# Fitting a nanobody to primosomal replication protein N

A histidine sits between two glutamates, give or take a valine, on a β-strand near the end of primosomal replication protein N from Neisseriales. That strand, its neighbours and a nearby helix form the site for this 115-residue nanobody. Every structure and binding effect here is computed, not measured.

Target sequence: MQNQLVLTAAVEREDALRYTPAGLPVLEMWLRHQSRQREAGFERDVGCEVQALLIGEAARKLSGSLAGKMVTVSGFLSQRSLRNPRLVLHIEHVEFVKG

Starting nanobody: EVQLVESGGGLVQTGDSLRLSCAASGSTFRPGSMAWFRQAPGKQRELVARVRINDETEYADFAKVRFTISRDTAKQTVYLQMSSLRPEDTAVYYCAVSINLDKYWGQGTQVTVSS

The predicted pose of the binder on its target:
Amino acid sequence: MQNQLVLTAAVEREDALRYTPAGLPVLEMWLRHQSRQREAGFERDVGCEVQALLIGEAARKLSGSLAGKMVTVSGFLSQRSLRNPRLVLHIEHVEFVKG
Amino acid sequence: EVQLVESGGGLVQTGDSLRLSCAASGSTFRPGSMAWFRQAPGKQRELVARVRINDETEYADFAKVRFTISRDTAKQTVYLQMSSLRPEDTAVYYCAVSINLDKYWGQGTQVTVSS
């Protein structure tokens, strides 16, 4: 069953690298998106801020390099927990935007 | 493990068209950035075209007019449509997939364009 989000955004904040109880590295960050979108025949400015996680070896490799950068990310959405409905983007791929 | 299998190469004449395909295997593989590179004898491997994770495409100057990259995410396959081929396009063409900072390569397919 599909669950895929692709987003281009600035990495507004990047937390220090942390680890799960199982020892996996986790990198938490906040992404700020701004764009113009066409909706129902009209253009409008849109903006959002998305909390995101990167887990695993990529988190260790990218730690300290993301803050202040423009990135395109893809991944899936999930609630933070069963009792916390805040959406978090679980990043599967990160690419830096040139420039 | 990611494995990439290129196909569609061969010997053609100047002005012909070819379509290269590259299928990625691995049931847990999700689409990343996919690209075609080429390497002629005695030359460095060079980018031909890339499709990024947001579907934006990038082409080398020599490819902008004559080549088109596309992909079918359901089949985990990337294509390179080559038209108006010239002898200078003779090279081994390689498929590449990028997953974050890691790049994976296929074994390559030979394209030979005779005059």
């Amino acid at each position: 069953m599909q669950n895929q989000l692709v987003l281009t955004a600035a990495v507004e904040r990047e937390d220090a690298l942390r680890y799960t109880p199982a020892g996996l590295p986790v990198l938490e960050m906040w992404l700020r998106h701004q764009s113009r979108q066409r909706e129902a025949g009209f253009e409008r400015d849109v903006g959002c801020e998305v909390q995101a996680l990167l887990i695993g070896e990529a988190a260790r490799k990218l730690s300290g390099s993301l803050a202040g950068k423009m990135v395109t990310v893809s991944g899936f959405l999930s609630q933070r927990s069963l009792r916390n409905p805040r959406l978090v983007l679980h990043i599967e791929h990160v690419e830096f935007v040139k420039g | 493990e990611v494995q990439l299998v290129e196909s569609g190469g061969g010997l053609v004449q100047t002005g012909d068209s070819l379509r290269l395909s590259c299928a990625a295997s691995g049931s847990t593989f999700r689409p990343g950035s996919m690209a075609w590179f080429r390497q002629a004898p005695g030359k460095q491997r060079e980018l031909v075209a890339r499709v990024r994770i947001n579907d934006e495409t990038e082409y080398a100057d020599f490819a902008k007019v004559r080549f088109t990259i596309s992909r079918d995410t359901a089949k985990q396959t990337v294509y390179l449509q080559m038209s108006s081929l010239r002898p200078e396009d003779t090279a081994v063409y390689y498929c590449a997939v990028s997953i974050n900072l890691d790049k994976y390569w296929g074994q390559g397919t030979q394209v030979t364009v005779s005059s």

Numbering is sequential along each chain, with no antibody scheme. At the start, the nanobody's CDR1 offers Arg30 to target Gln4 and Glu92, Pro31 to His93 and Ser33 to Glu95. In CDR2, Ile53 and Asn54 rest against target Thr72. In CDR3, Asn100 hydrogen bonds to the backbone of target Glu92 and Val94, while Leu101 and Asp102 meet the helix at Leu62 and Lys61. Every swap is in the nanobody, and each mutant is built on the current lead and compared with it.

1. With Pro31→Gly, Gly32→Arg, Ser98→Phe and Asn100→Tyr, the predicted outcome for target engagement is a loss. No reliable pose emerges. Tyrosine lacks the amide that Asn100 presents to the target backbone, a plausible cost, though any of the four swaps could contribute.

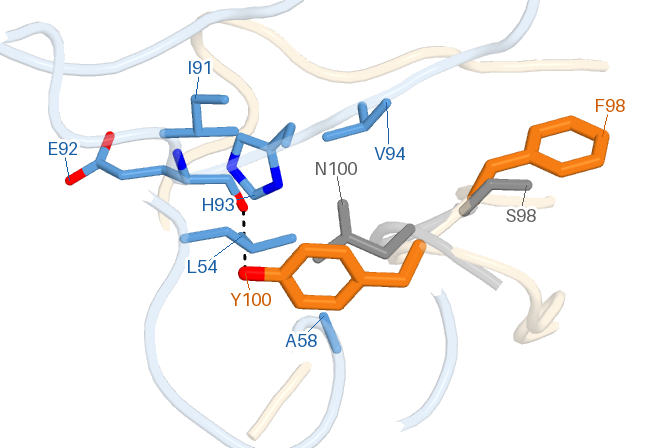
Asn100→Tyr and Ser98→Phe near target Glu92, His93 and Val94, with old side chains gray, new ones orange and target residues blue. In every panel, a dashed line is a polar contact in that particular model; the description keeps to bonds found in a majority of the models.

2. The mutant carrying Arg30→Gly, Gly32→Tyr, Arg52→Lys and Asn100→Gly is expected to lose affinity. Its position on the target is uncertain. The glycines remove the side chains that formed a salt bridge to target Glu92 and hydrogen bonds to the strand's backbone.

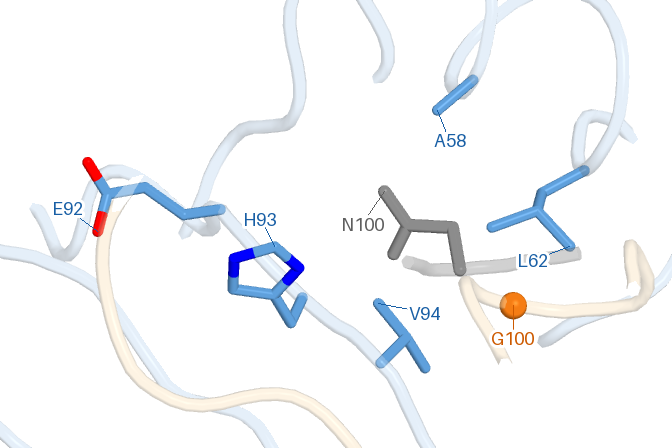
Asn100→Gly beside target Ala58, Glu92, His93 and Val94.

3. Given Pro31→Ile, Gly32→Thr and Ile99→Phe, predicted binding drops. All three original residues lie against or close to target His93, and the mutant finds no convincing pose. Larger side chains may crowd the histidine.

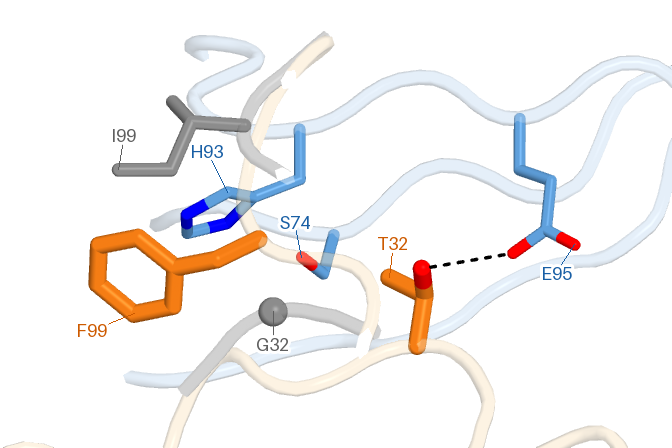
Ile99→Phe and Gly32→Thr near target Ser74, His93 and Glu95.

4. Arg30→Phe, Ile53→Leu and Ile99→Trp bring a loss in computed engagement, again without a dependable pose. Phenylalanine cannot replace the salt bridge to target Glu92, and the other swaps reshape side chains that touched His93. The starting design remains the lead.

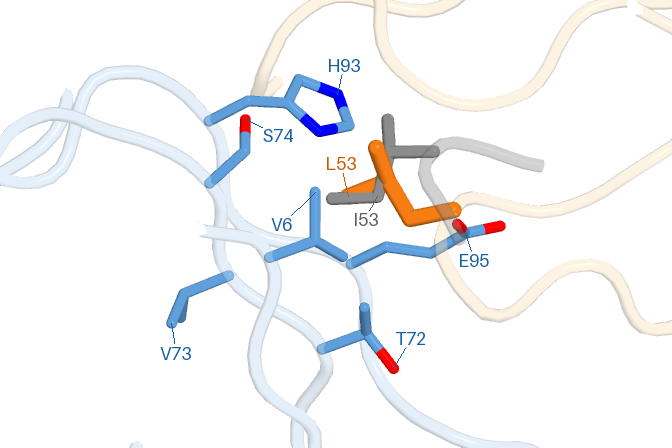
Ile53→Leu among target Thr72, Val73, Ser74, His93 and Glu95.

5. The Phe29→Met mutant is predicted to keep about the affinity of the current lead. This CDR1 phenylalanine has no lasting contact with the target, whereas methionine reaches Glu92. The extra touch seems to add little, and the swap is not kept.

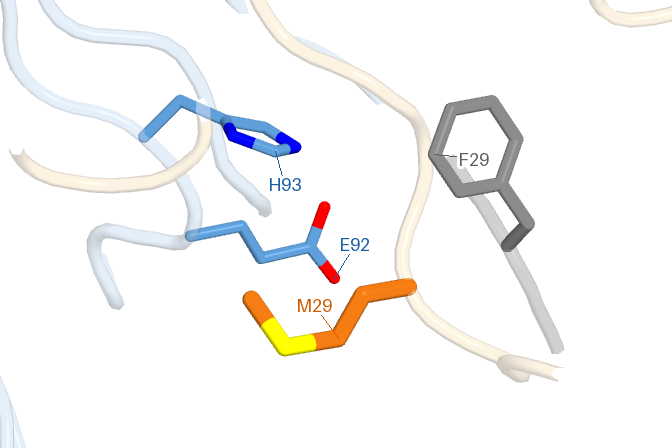
Phe29→Met near target Glu92 and His93.

6. With Pro31→Met, Asn54→Ser, Ser98→Thr and Leu101→Phe, modelled binding rises. Ser54 still meets target Thr72, Thr98 only grazes His93, and Phe101 keeps the contact with Leu62, where a broader greasy surface may help. Position 31 gives up its backbone hydrogen bond to His93 and Ser33 loses its bond to Glu95, while nanobody Arg52 settles against that glutamate. No swap can be credited alone, and all four enter the new lead.

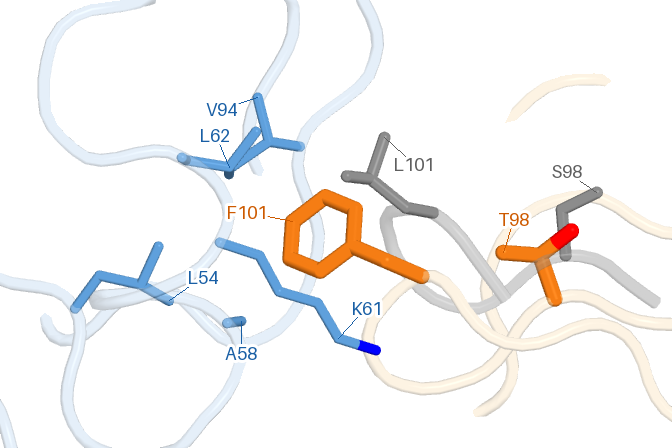
Leu101→Phe and Ser98→Thr near target Ala58, Lys61, Leu62 and Val94.

7. For Arg52→Glu, the predicted outcome is an improvement. That is surprising, since this CDR2 arginine has a salt bridge to target Glu95 and a hydrogen bond to the Phe96 backbone, while glutamate puts like charges close together. The compensation may lie in CDR1, where Met31 now packs against target Val6 and bonds through its backbone to Ser74. Arg30, however, trades its salt bridge to Glu92 for simple packing and loses a backbone bond to His93. Glu52 is carried forward.

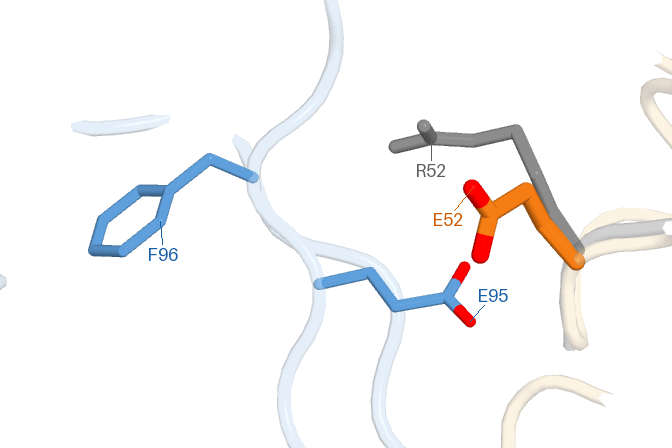
Arg52→Glu beside target Glu95 and Phe96.

8. The Arg30→Lys mutant is expected to lose a great deal of affinity. Arginine lies against target Glu92 in the lead, and with lysine the nanobody has no clear pose. The charge is unchanged, and that contact does not explain so large a fall.

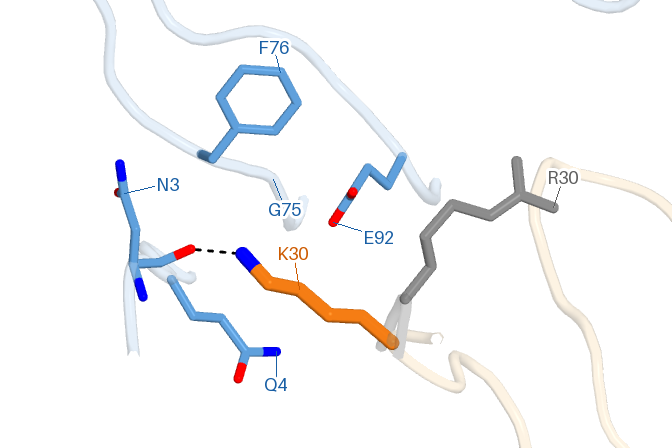
Arg30→Lys near target Gln4 and Glu92.

9. Given Arg30→Lys, Glu52→Arg and Ile53→Val together, predicted binding rises. Lys30 now packs against target Glu92. Arg52 recovers its salt bridge to Glu95 and its bond to the Phe96 backbone, despite sitting near the target's positive Lys98. The smaller Val53 lets go of target Val73 and Ser74 but keeps Thr72, His93 and a backbone hydrogen bond to Glu95. The cost of lysine at position 30 evidently depends on its companions. This mutant becomes the lead.

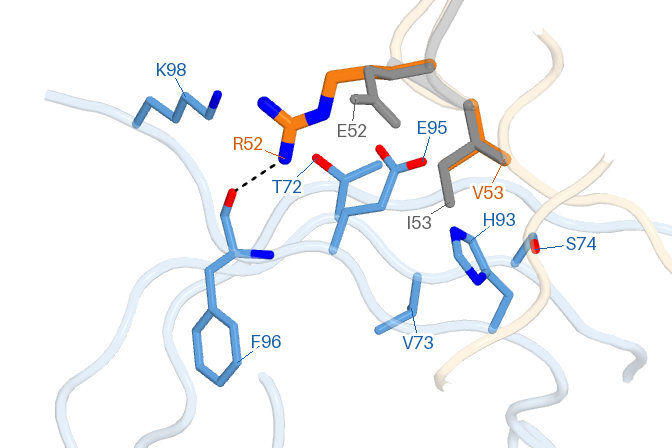
Ile53→Val and Glu52→Arg near target Thr72, His93, Glu95, Phe96 and Lys98.

10. The computed outcome of Ser33→Asn is a loss of engagement. In CDR1, serine only brushes target His93 and Glu95, whereas asparagine hydrogen bonds to Glu95. Meanwhile nanobody Arg52 loses its bond to the target's Phe96 backbone, so the new bond may come at the expense of a more useful one.

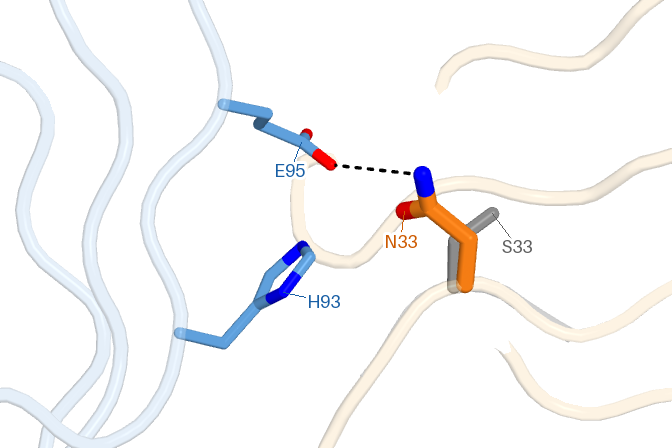
Ser33→Asn beside target His93 and Glu95.

11. The mutant with Ser33→Thr, Val53→Leu, Thr98→Ser and Phe101→Leu is predicted to lose much of its affinity. The pose shifts. Thr33 bonds to target Glu95, Ile99 meets His93 and Asp102 forms a salt bridge to Lys61. But Leu53 leaves target His93, Leu101 misses Ala58, Lys30 leaves Glu92, and Met31 loses Val6 and its bond to Ser74. The new polar contacts apparently cannot repay those losses.

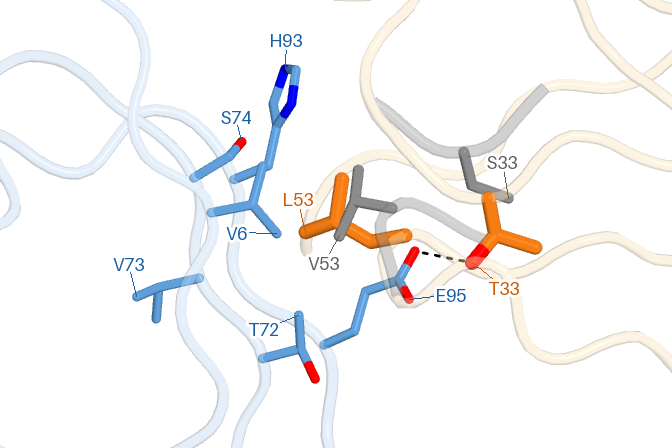
Val53→Leu and Ser33→Thr among target Val6, Thr72, Ser74, His93 and Glu95.

12. With Ser54→Leu, modelled binding drops sharply, and no trustworthy pose remains. Serine here in CDR2 rests against target Thr72, as asparagine did earlier. Both are compact and polar, so leucine may be too bulky or too greasy for this spot.

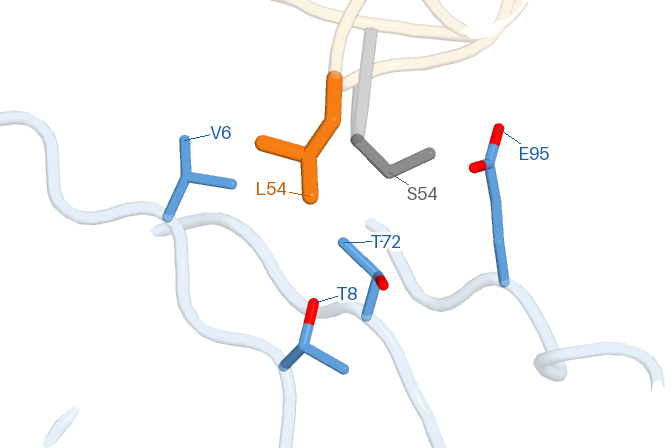
Ser54→Leu near target Val6, Thr8, Thr72 and Glu95.

13. For Ser33→Pro, Glu58→Gln and Ile99→Phe, the predicted outcome is a large loss. The complex cannot be placed with confidence. The original residues only skim the target, Ser33 at His93 and Glu95, Glu58 at Lys98, and Ile99 at Glu92 and His93. Lost contacts therefore explain little, though proline could alter the shape of CDR1.

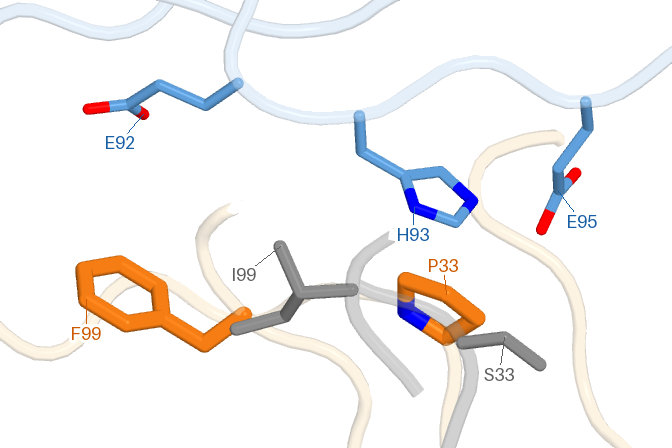
Ser33→Pro and Ile99→Phe near target Glu92, His93 and Glu95.

14. The mutant with Ile99→Phe alone is expected to lose affinity heavily. The CDR3 ring packs against target Glu92, which isoleucine only skims, and nanobody Val53 picks up target Val6. Those gains do not account for the result. Still, this swap is enough by itself to do harm, and may have contributed to the losses in mutants 3 and 13.

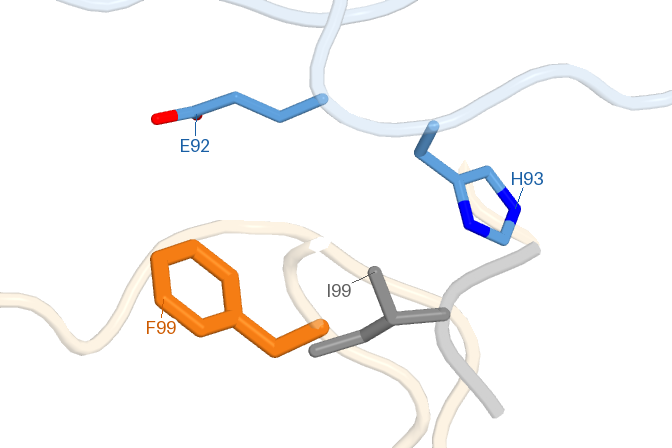
Ile99→Phe beside target Glu92 and His93.

15. Given Gly32→Leu, Ser33→Pro, Thr98→Ile and Phe101→Trp, computed binding falls steeply. Trp101 reaches target His93 and Val94 but leaves Lys61, Pro33 presses on His93, and Leu32 finds no stable partner. Nanobody Lys30 moves from target Glu92 to Gln4, Met31 switches its backbone bond from Ser74 to Gln4, and Asn100 stops packing against His93. Together the swaps seem to pull the loops out of their favored alignment.

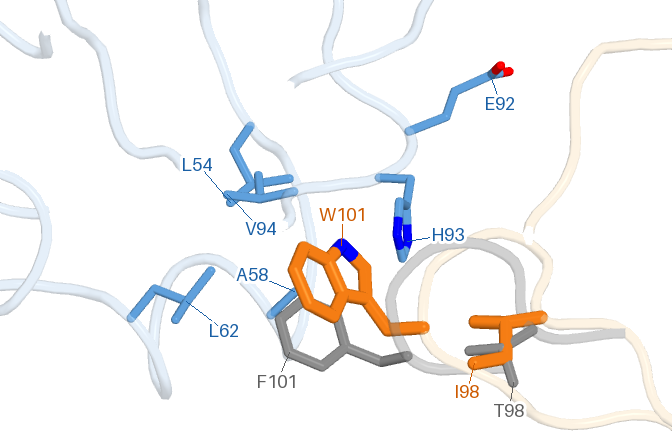
Phe101→Trp and Thr98→Ile near target Ala58, Leu62, His93 and Val94, with the old binder laid onto the new pose.

16. Gly32→Ser, Val53→Tyr and Phe101→Gly give a large predicted loss of engagement and no settled pose. Tyrosine may be too big for valine's place among target Thr72, His93 and Glu95, while glycine removes the ring that covered Ala58, Lys61 and Leu62.

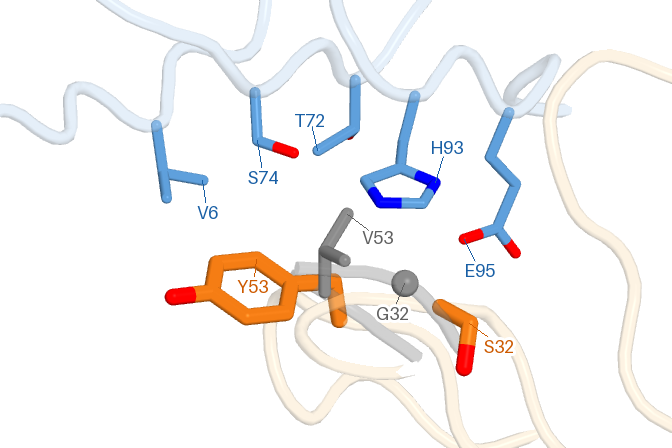
Val53→Tyr and Gly32→Ser near target Thr72, Ser74, His93 and Glu95.

17. The mutant bearing Lys30→Tyr, Ser33→Lys, Ser54→Gln and Phe101→Ile is predicted to bind far more weakly. Its pose is unresolved. The swaps alter the contacts with target Glu92, Thr72 and the helix all at once, and both small serines become long side chains, so the cause cannot be singled out.

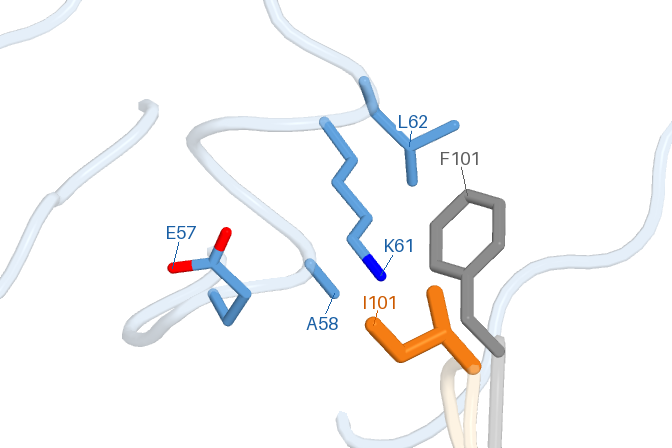
Phe101→Ile near target Ala58, Lys61 and Leu62, with the mutant laid onto the earlier design's pose.

18. With Ser33→Tyr, Arg52→Ser, Ser54→Gly and Asn100→Asp, expected binding plunges, and no credible pose is found. Serine cannot make arginine's salt bridge to target Glu95. Aspartate resembles asparagine in shape, but it cannot donate side-chain hydrogen bonds to the target backbone and brings negative charge toward Glu92. Either change could matter, as could the other two.

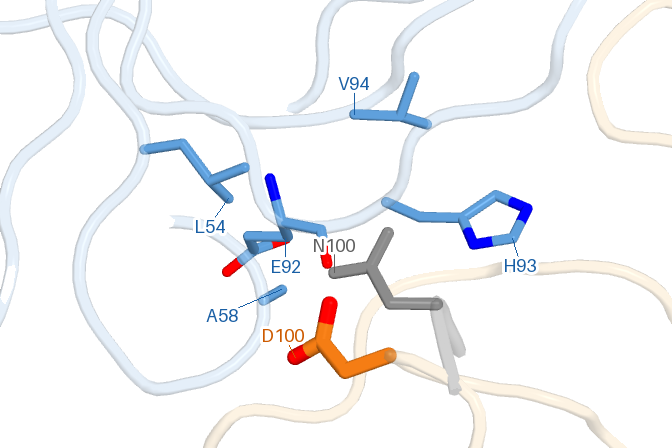
Asn100→Asp near target Ala58, Glu92, His93 and Val94, with the mutant laid onto the earlier design's pose.

The best design overall is mutant 9, which differs from the start by Arg30→Lys, Pro31→Met, Ile53→Val, Asn54→Ser, Ser98→Thr and Leu101→Phe. It is predicted to bind far better than the starting nanobody, although confidence in its modelled interface is only moderate.

Final sequence: EVQLVESGGGLVQTGDSLRLSCAASGSTFKMGSMAWFRQAPGKQRELVARVRVSDETEYADFAKVRFTISRDTAKQTVYLQMSSLRPEDTAVYYCAVTINFDKYWGQGTQVTVSS

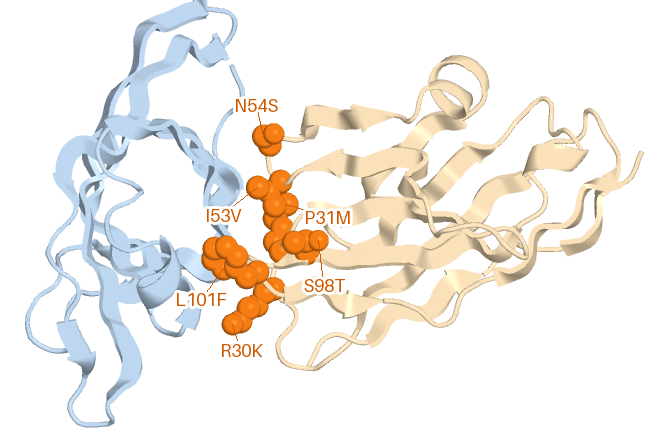
The whole final complex, with the target pale blue, the nanobody pale orange and side chains that differ from the start as orange spheres.

So what does this target want? The predictions favor a binder that follows the strand from Glu92 to Phe96 and hydrogen bonds to its backbone. Nanobody Asn100 supplies an amide for this, though its replacements were only tried alongside other swaps. Around it, the favored set has a compact hydrophobic Val53 against target Thr72 and His93, a small polar Ser54 at Thr72, a flexible Met31 over Val6 and Ser74, and an aromatic Phe101 on the helix at Ala58, Lys61 and Leu62. Nanobody Lys30 and Arg52 face target Glu92 and Glu95, but they should be chosen together with position 53: lysine alone lowers predicted binding, and glutamate at 52 raises it in an earlier lead.

The predictions argue against leucine at nanobody position 54, phenylalanine at 99 and asparagine at 33, each unfavorable by itself, and no mutant that replaces Gly32 or Ser33 fares well. They also caution against adding a contact at the expense of those that already align the three loops with the target.